User: Here are two protein sequences. What is the target, and where does the binder sit on it?
Target: MVSEAEKYKNEDEAQKQRIGAKNALESYAYNMKSTMEDDKMKNKVSEDARKTVIDKCAEAVDWLDKNQTAEKDEFEYQHKKLEKVCQPIITKLYQAGGTPEGGMPSGMPGGGMPVGFAGTT
Starting binder: SKVLKELKKAARELKKAAEEQGVPFDDEDLFDDIINNSKSPDQLLGAAMLIFSQVMRSSSEGLDRVESIFRRIRRIALS

Co-folded model of the target and the binder:
Amino acid sequence: MVSEAEKYKNEDEAQKQRIGAKNALESYAYNMKSTMEDDKMKNKVSEDARKTVIDKCAEAVDWLDKNQTAEKDEFEYQHKKLEKVCQPIITKLYQAGGTPEGGMPSGMPGGGMPVGFAGTT
Amino acid sequence: SKVLKELKKAARELKKAAEEQGVPFDDEDLFDDIINNSKSPDQLLGAAMLIFSQVMRSSSEGLDRVESIFRRIRRIALS
């Protein structure tokens, strides 16, 4: 049997982790949004990418406001969803600053594969 | 330059704080290269944003210190 003290410690730890996941999502969304809103980012990240990050971070903050009592896994799911949007944009920032791999090849229109290469999804 | 030296110092602090939280790094070799060798404040900011992201996903404690260091990096990089 688990002692009363050990049981109490385990419940407290789980609550700390849930609150930590909530605070982590909030801090991530706020700080990514604030960074992309800075006027000096206009020359560093495309306007479409900035708008995407700002809008998705705002959506996450709105979700947090409406779901403050969600479970840890729900906060983590929302966090992963937001990261999937933001992380490629952030990756391009540090790649463009130091490597040519992050740029479009010269003369490439649109940047996508033409019709006839369809994905399975 | 003085800005670049301060950025690298703050980026090392951020990575160390993340390591103290047990954060796994997907691109640790790349981060080490950028932190030690980059001449681009944009590149250092991007690396810091990715480290910050990984801490916020992986940790439930120590978030205030990591956030504080990240905000300092942002302030220097966008100064």

Reply: The target is heat shock cognate 70, a chaperone that helps other proteins fold; the sequence shown may be just one of its domains. The binder is a 79-residue minibinder. Its site is a mostly helical surface running from G20 to T35, past D38 to K44, and across to H79 through Y94. Greasy and aromatic residues such as Y28, M32, I90, L93 and Y94 sit beside charged ones such as K40, K44 and E83. Every structure and binding outcome discussed here is a computer estimate based on predicted interfaces; none has been measured.

User: Start with helix 3 of the binder. What does F52 do, and what about F52Y?

Reply: In the parent sequence, F52 lies against the target's S27, Y28, N31 and M32. The mutation is expected to hurt binding. Y52 keeps its place against Y28, N31 and M32, and its side chain gains hydrogen bonds to N31 and to the backbone of S27. The contacts therefore don't explain the loss; perhaps the added hydroxyl is costly to bury in a largely greasy spot.

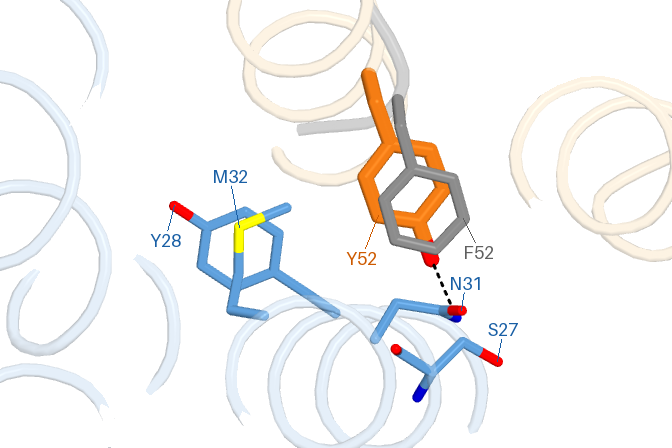
Close-up of F52Y, with the old side chain in gray, the new one in orange and the target's S27, Y28, N31 and M32 in blue. Dashes in these pictures mark polar contacts in a single prediction; the description keeps to bonds found in a majority of the models.

User: And F52S, which removes the ring from that same spot?

Reply: The parent sequence is unchanged, so F52 still covers those four target residues. With serine there, the modelled interface deteriorates. S52 has no steady contact with the target, and although the binder's M56 now reaches S27, hydrogen bonds from S53 to E83 and from E67 to N31 disappear. A small polar side chain probably can't fill the space the ring occupied.

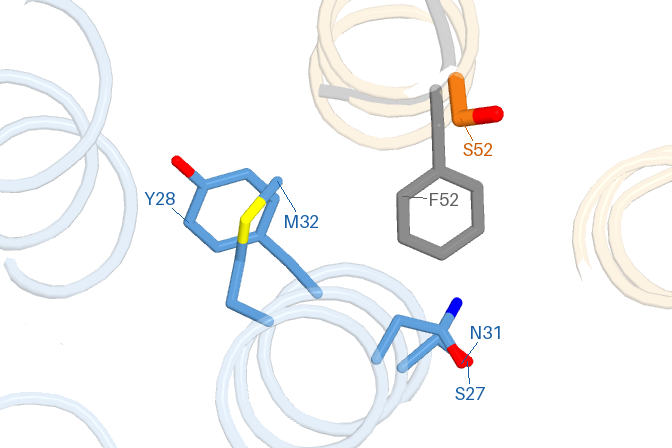
Close-up of F52S with the target's S27, Y28, N31 and M32.

User: What happens in helix 4 with R74E?

Reply: R74 packs on the target's T35 and hydrogen-bonds to it, and its side chain also bonds to the backbone of N31. This charge reversal is predicted to impair binding severely. E74 makes no steady contact, and the whole binder shifts in the model. Glutamate is shorter than arginine and oppositely charged, so it is likely a poor stand-in for those bonds.

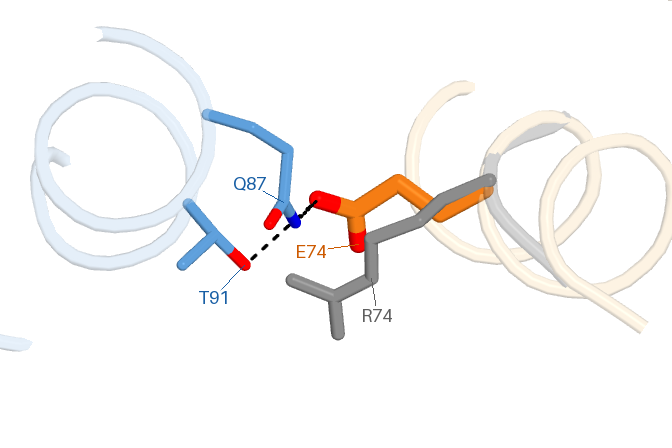
Close-up of R74E, with the old binder laid onto the new pose and the target's Q87 and T91 drawn.

User: D42 is near a lysine. What does D42N do?

Reply: D42, in helix 3, forms a salt bridge with the target's K44. Swapping in asparagine is computed to be neutral, and the parent sequence stays as it was. N42 still hydrogen-bonds to K44 and also touches L93, while R74 gains a hydrogen bond to S34. A polar contact with the lysine may be enough to make up for the lost charge.

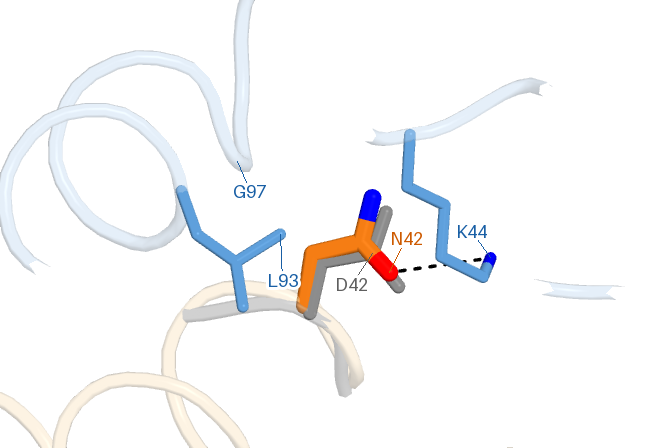
Close-up of D42N with the target's K44, L93 and G97.

User: Then what about D42L, which has no polar group to offer K44?

Reply: This mutation also gives up the salt bridge, yet the predicted effect is again close to nil. L42 rests on the target's M41, K44, L93 and G97. Greasy contact probably compensates for the missing charge pair, as this edge of the site offers both kinds of surface.

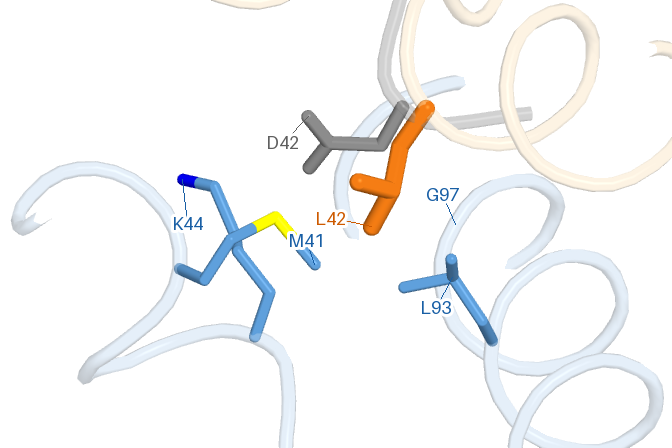
Close-up of D42L with the target's M41, K44, L93 and G97.

User: Back to the F52 pocket: how does F52E fare?

Reply: Phenylalanine is still the parent residue, set against S27, Y28, N31 and M32. The glutamate variant is computed to be strongly unfavorable. E52 keeps only a hydrogen bond to N31, and E67 loses its own bond to that residue. New contacts elsewhere, including a salt bridge between the binder's E61 and the target's K16, don't make up for it. A charge is likely costly where a ring had been packed.

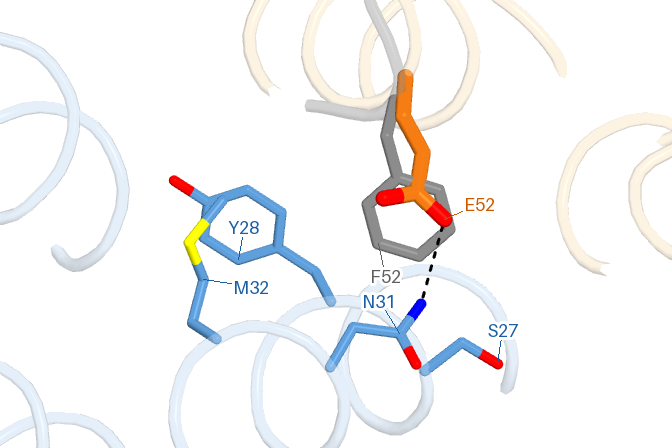
Close-up of F52E with the target's S27, Y28, N31 and M32.

User: What about E61N, in the loop before helix 4?

Reply: In the parent sequence E61 has no steady contact with the target. The modelled interface neither improves nor deteriorates. N61 makes no steady contact either, which fits a position that contributes little directly.

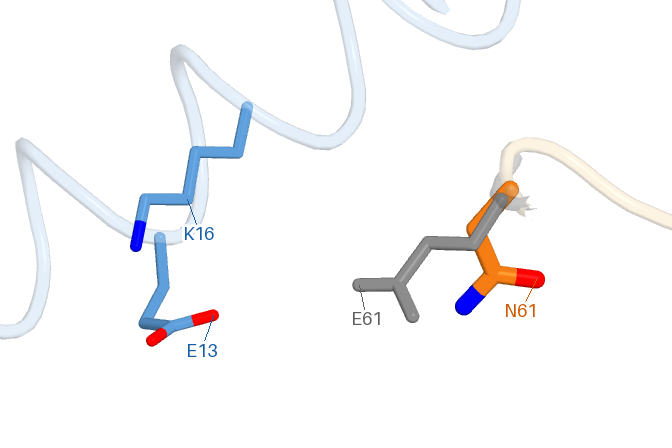
Close-up of E61N with the target's E13 and K16.

User: S53 does touch the target. What does S53A change?

Reply: S53 packs on the target's Y28 and hydrogen-bonds to E83. Removing its hydroxyl is expected neither to help nor to hurt. A53 still packs on Y28 but has lost the bond to E83, so that bond probably adds little here.

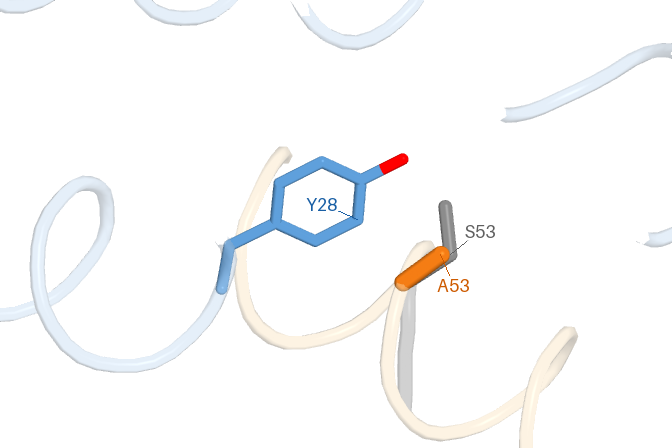
Close-up of S53A, with the old binder laid onto the new pose and the target's Y28 drawn.

User: And E67H in helix 4?

Reply: E67 hydrogen-bonds to the target's S27 and N31. Histidine in its place is predicted to impair binding. H67 only grazes S27, and both hydrogen bonds are gone, which is the likeliest reason for the drop.

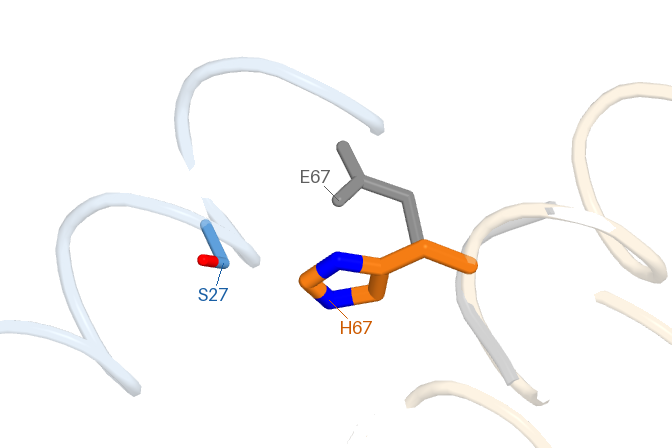
Close-up of E67H, with the old binder laid onto the new pose and the target's S27 drawn.

User: Consider S60P, in the loop between helices 3 and 4.

Reply: S60 packs on the target's G20. Replacing it with proline is expected to help, so this variant becomes the parent sequence. The contacts don't show why: P60 has no steady contact, and the backbone hydrogen bond from S79 to K40 is lost too. One possible reason is that proline stiffens the loop.

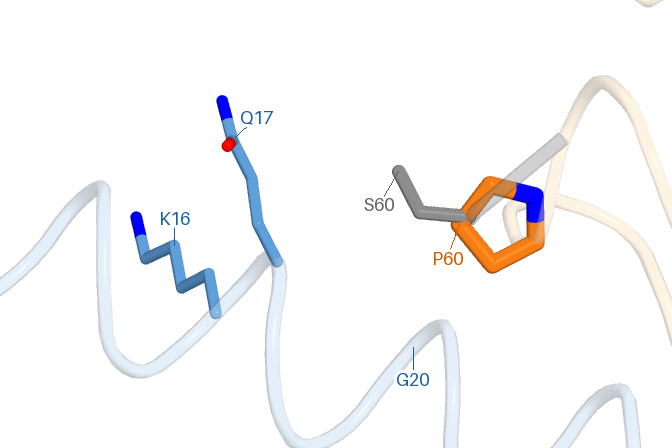
Close-up of S60P with the target's K16, Q17 and G20.

User: With P60 in place, what does A47M do in helix 3?

Reply: A47 comes only marginally near the target's Y94. The longer side chain is computed to be unfavorable. M47 gets no closer to Y94, and L63 loses its packing on N23. The extra bulk seems to bring no contact of its own, and may disturb its surroundings.

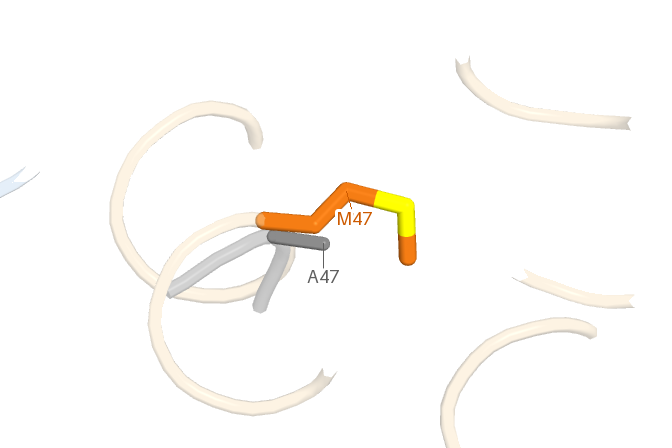
Close-up of A47M, where no target residue is close enough to be drawn.

User: Return to position 67. How about E67Y?

Reply: E67 still bonds to the target's S27 and N31 in the new parent sequence. For tyrosine the predicted effect is strongly negative. Y67 makes no steady contact, while L50 loses its packing on Y94 and F70 its packing on M32. As with histidine, the glutamate's hydrogen bonds are not replaced, and the bulky ring may also fit poorly.

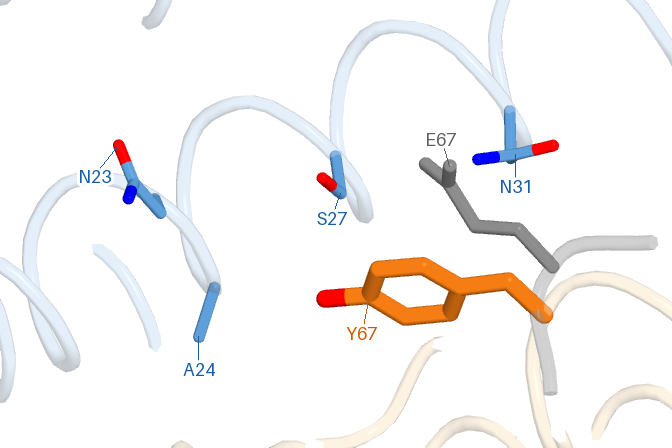
Close-up of E67Y with the target's N23, A24, S27 and N31.

User: F52M keeps a greasy side chain but drops the ring. What then?

Reply: F52 now packs on the target's Y28, N31 and M32. The modelled interface deteriorates sharply with methionine. M52 has no steady contact, and nearby L63 and F70 lose packing on N23 and M32, though M56 gains S27. Greasiness alone seems insufficient here; the flat aromatic ring probably matters.

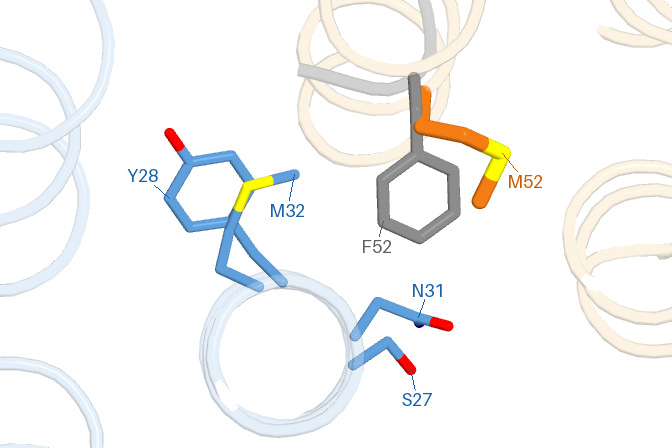
Close-up of F52M with the target's S27, Y28, N31 and M32.

User: What about L63I, a change of shape only?

Reply: L63, in helix 4, packs on the target's N23 and A24. The isoleucine variant is predicted to bind about as well as the parent sequence. I63 keeps N23 but loses steady contact with A24. The two side chains are equally greasy and similar in size, which may be why little changes.

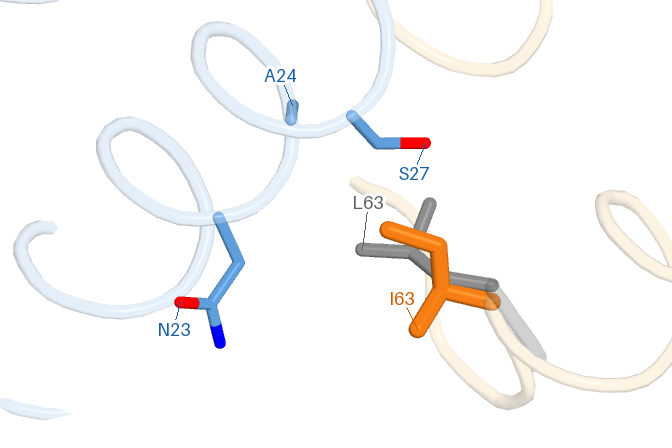
Close-up of L63I with the target's N23, A24 and S27.

User: And L50M, in the middle of helix 3?

Reply: L50 packs on the target's Q87, I90 and Y94. Methionine here is computed to be favorable, and the variant carrying both P60 and M50 becomes the parent sequence. M50 touches the same three residues. Around it, F31 gains packing on Y94, and S53 trades its bond to E83 for bonds to Y28 and Q87, while S40 loses G97. Methionine's flexibility may let the neighbors settle better.

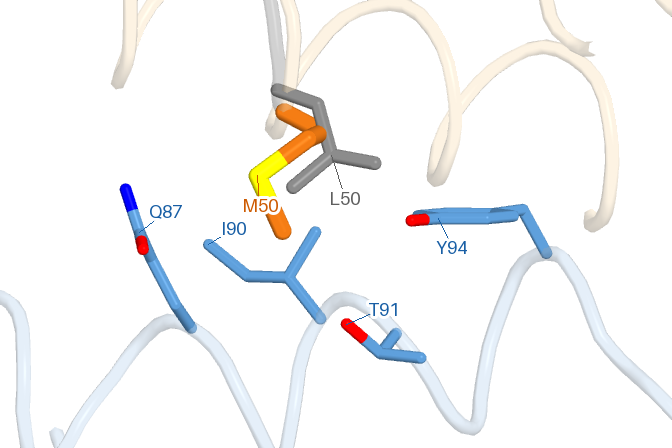
Close-up of L50M with the target's Q87, I90, T91 and Y94.

User: Does D29E matter, in helix 2?

Reply: D29 has no steady contact with the target. The mutation is expected to make no real difference. E29 doesn't reach the target either, and the negative charge is kept.

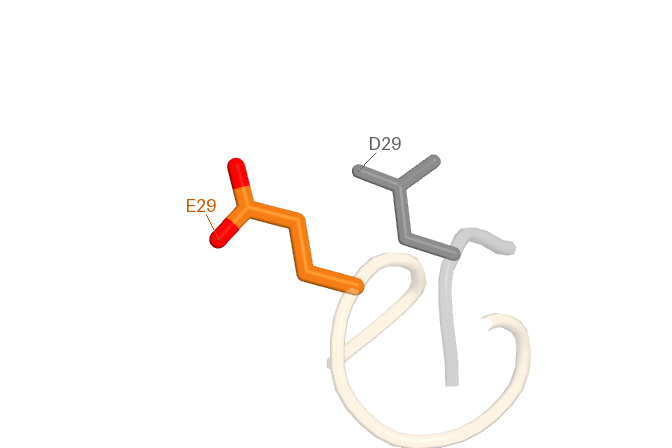
Close-up of D29E, where no target residue is close enough to be drawn.

User: S38L puts a greasy residue in the loop before helix 3. What follows?

Reply: S38 makes no steady contact in the parent sequence. Leucine there is predicted to impair binding greatly. L38 doesn't touch the target, but the binder shifts: F31 loses Y94, M50 loses Q87, and Q43 loses its bond to the backbone of Y94. Some contacts appear elsewhere, without rescuing the prediction. A bulky greasy side chain may suit this loop badly.

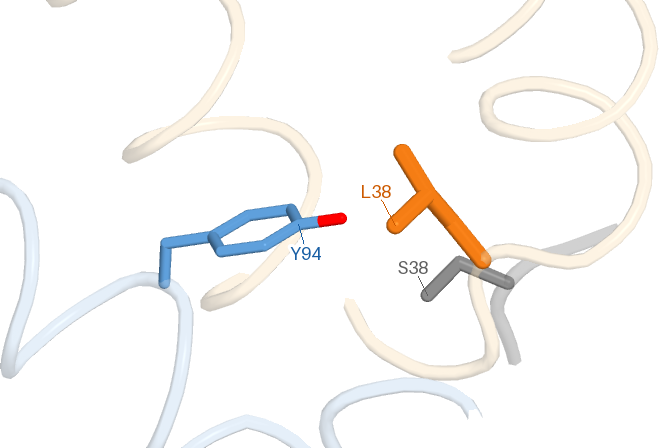
Close-up of S38L, with the old binder laid onto the new pose and the target's Y94 drawn.

User: And S53R, now that S53 has different partners?

Reply: S53 currently packs on the target's Y28 and hydrogen-bonds to Y28 and Q87. The predicted effect of arginine is strongly negative. R53 packs on Y28 and E83, but the pose shifts, and F52 loses Y28, R57 its bond to Q87, and R71 its packing on Y30. Even with acidic E83 nearby, so large a side chain is probably too much for this spot.

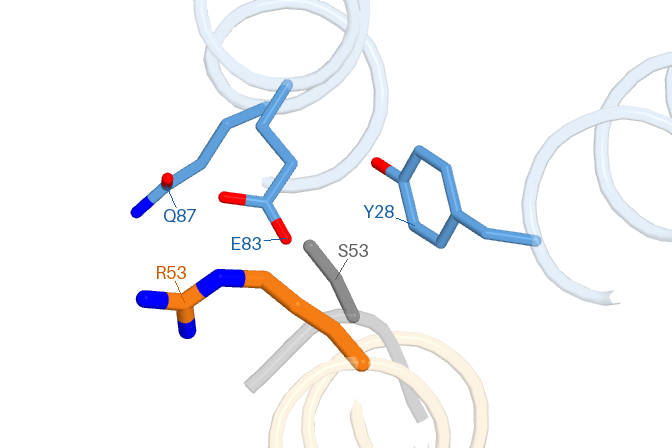
Close-up of S53R with the target's Y28, E83 and Q87.

User: Which sequence comes out ahead overall?

Reply: The parent sequence after L50M does: the starting binder plus S60P and L50M, with a predicted improvement over the start.
Final binder: SKVLKELKKAARELKKAAEEQGVPFDDEDLFDDIINNSKSPDQLLGAAMMIFSQVMRSSPEGLDRVESIFRRIRRIALS

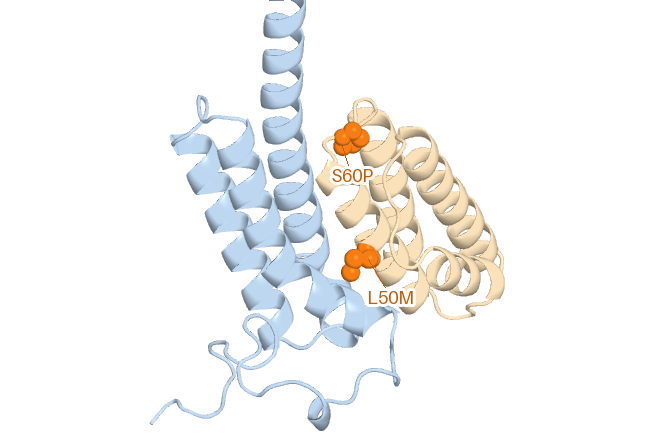
The whole final complex, with the target in pale blue, the binder in pale orange and the side chains that differ from the start as orange spheres.

User: So what does this target want from a binder?

Reply: The predictions favor a greasy core with well-placed polar contacts around it. Position 52 wants phenylalanine against Y28, N31 and M32: tyrosine, serine, glutamate and methionine all fare worse. Position 50 favors methionine over leucine beside Q87, I90 and Y94, while L30, F31 and I34 also cover Y94 in the final model.

Among the polar positions, 67 favors glutamate, bonded to S27 and N31, over histidine or tyrosine. Position 74 favors arginine near T35 over glutamate. R57 pairs with E83, though no variant tests it. Position 42 is tolerant, since a charged, polar or greasy side chain can each find a partner around K44.

Position 53 should stay small: alanine is tolerated, arginine is not. Leucine at 63 can become isoleucine. Away from direct contact, the predictions advise against added bulk at 47 or 38, and they favor proline at 60, for reasons the contacts leave open.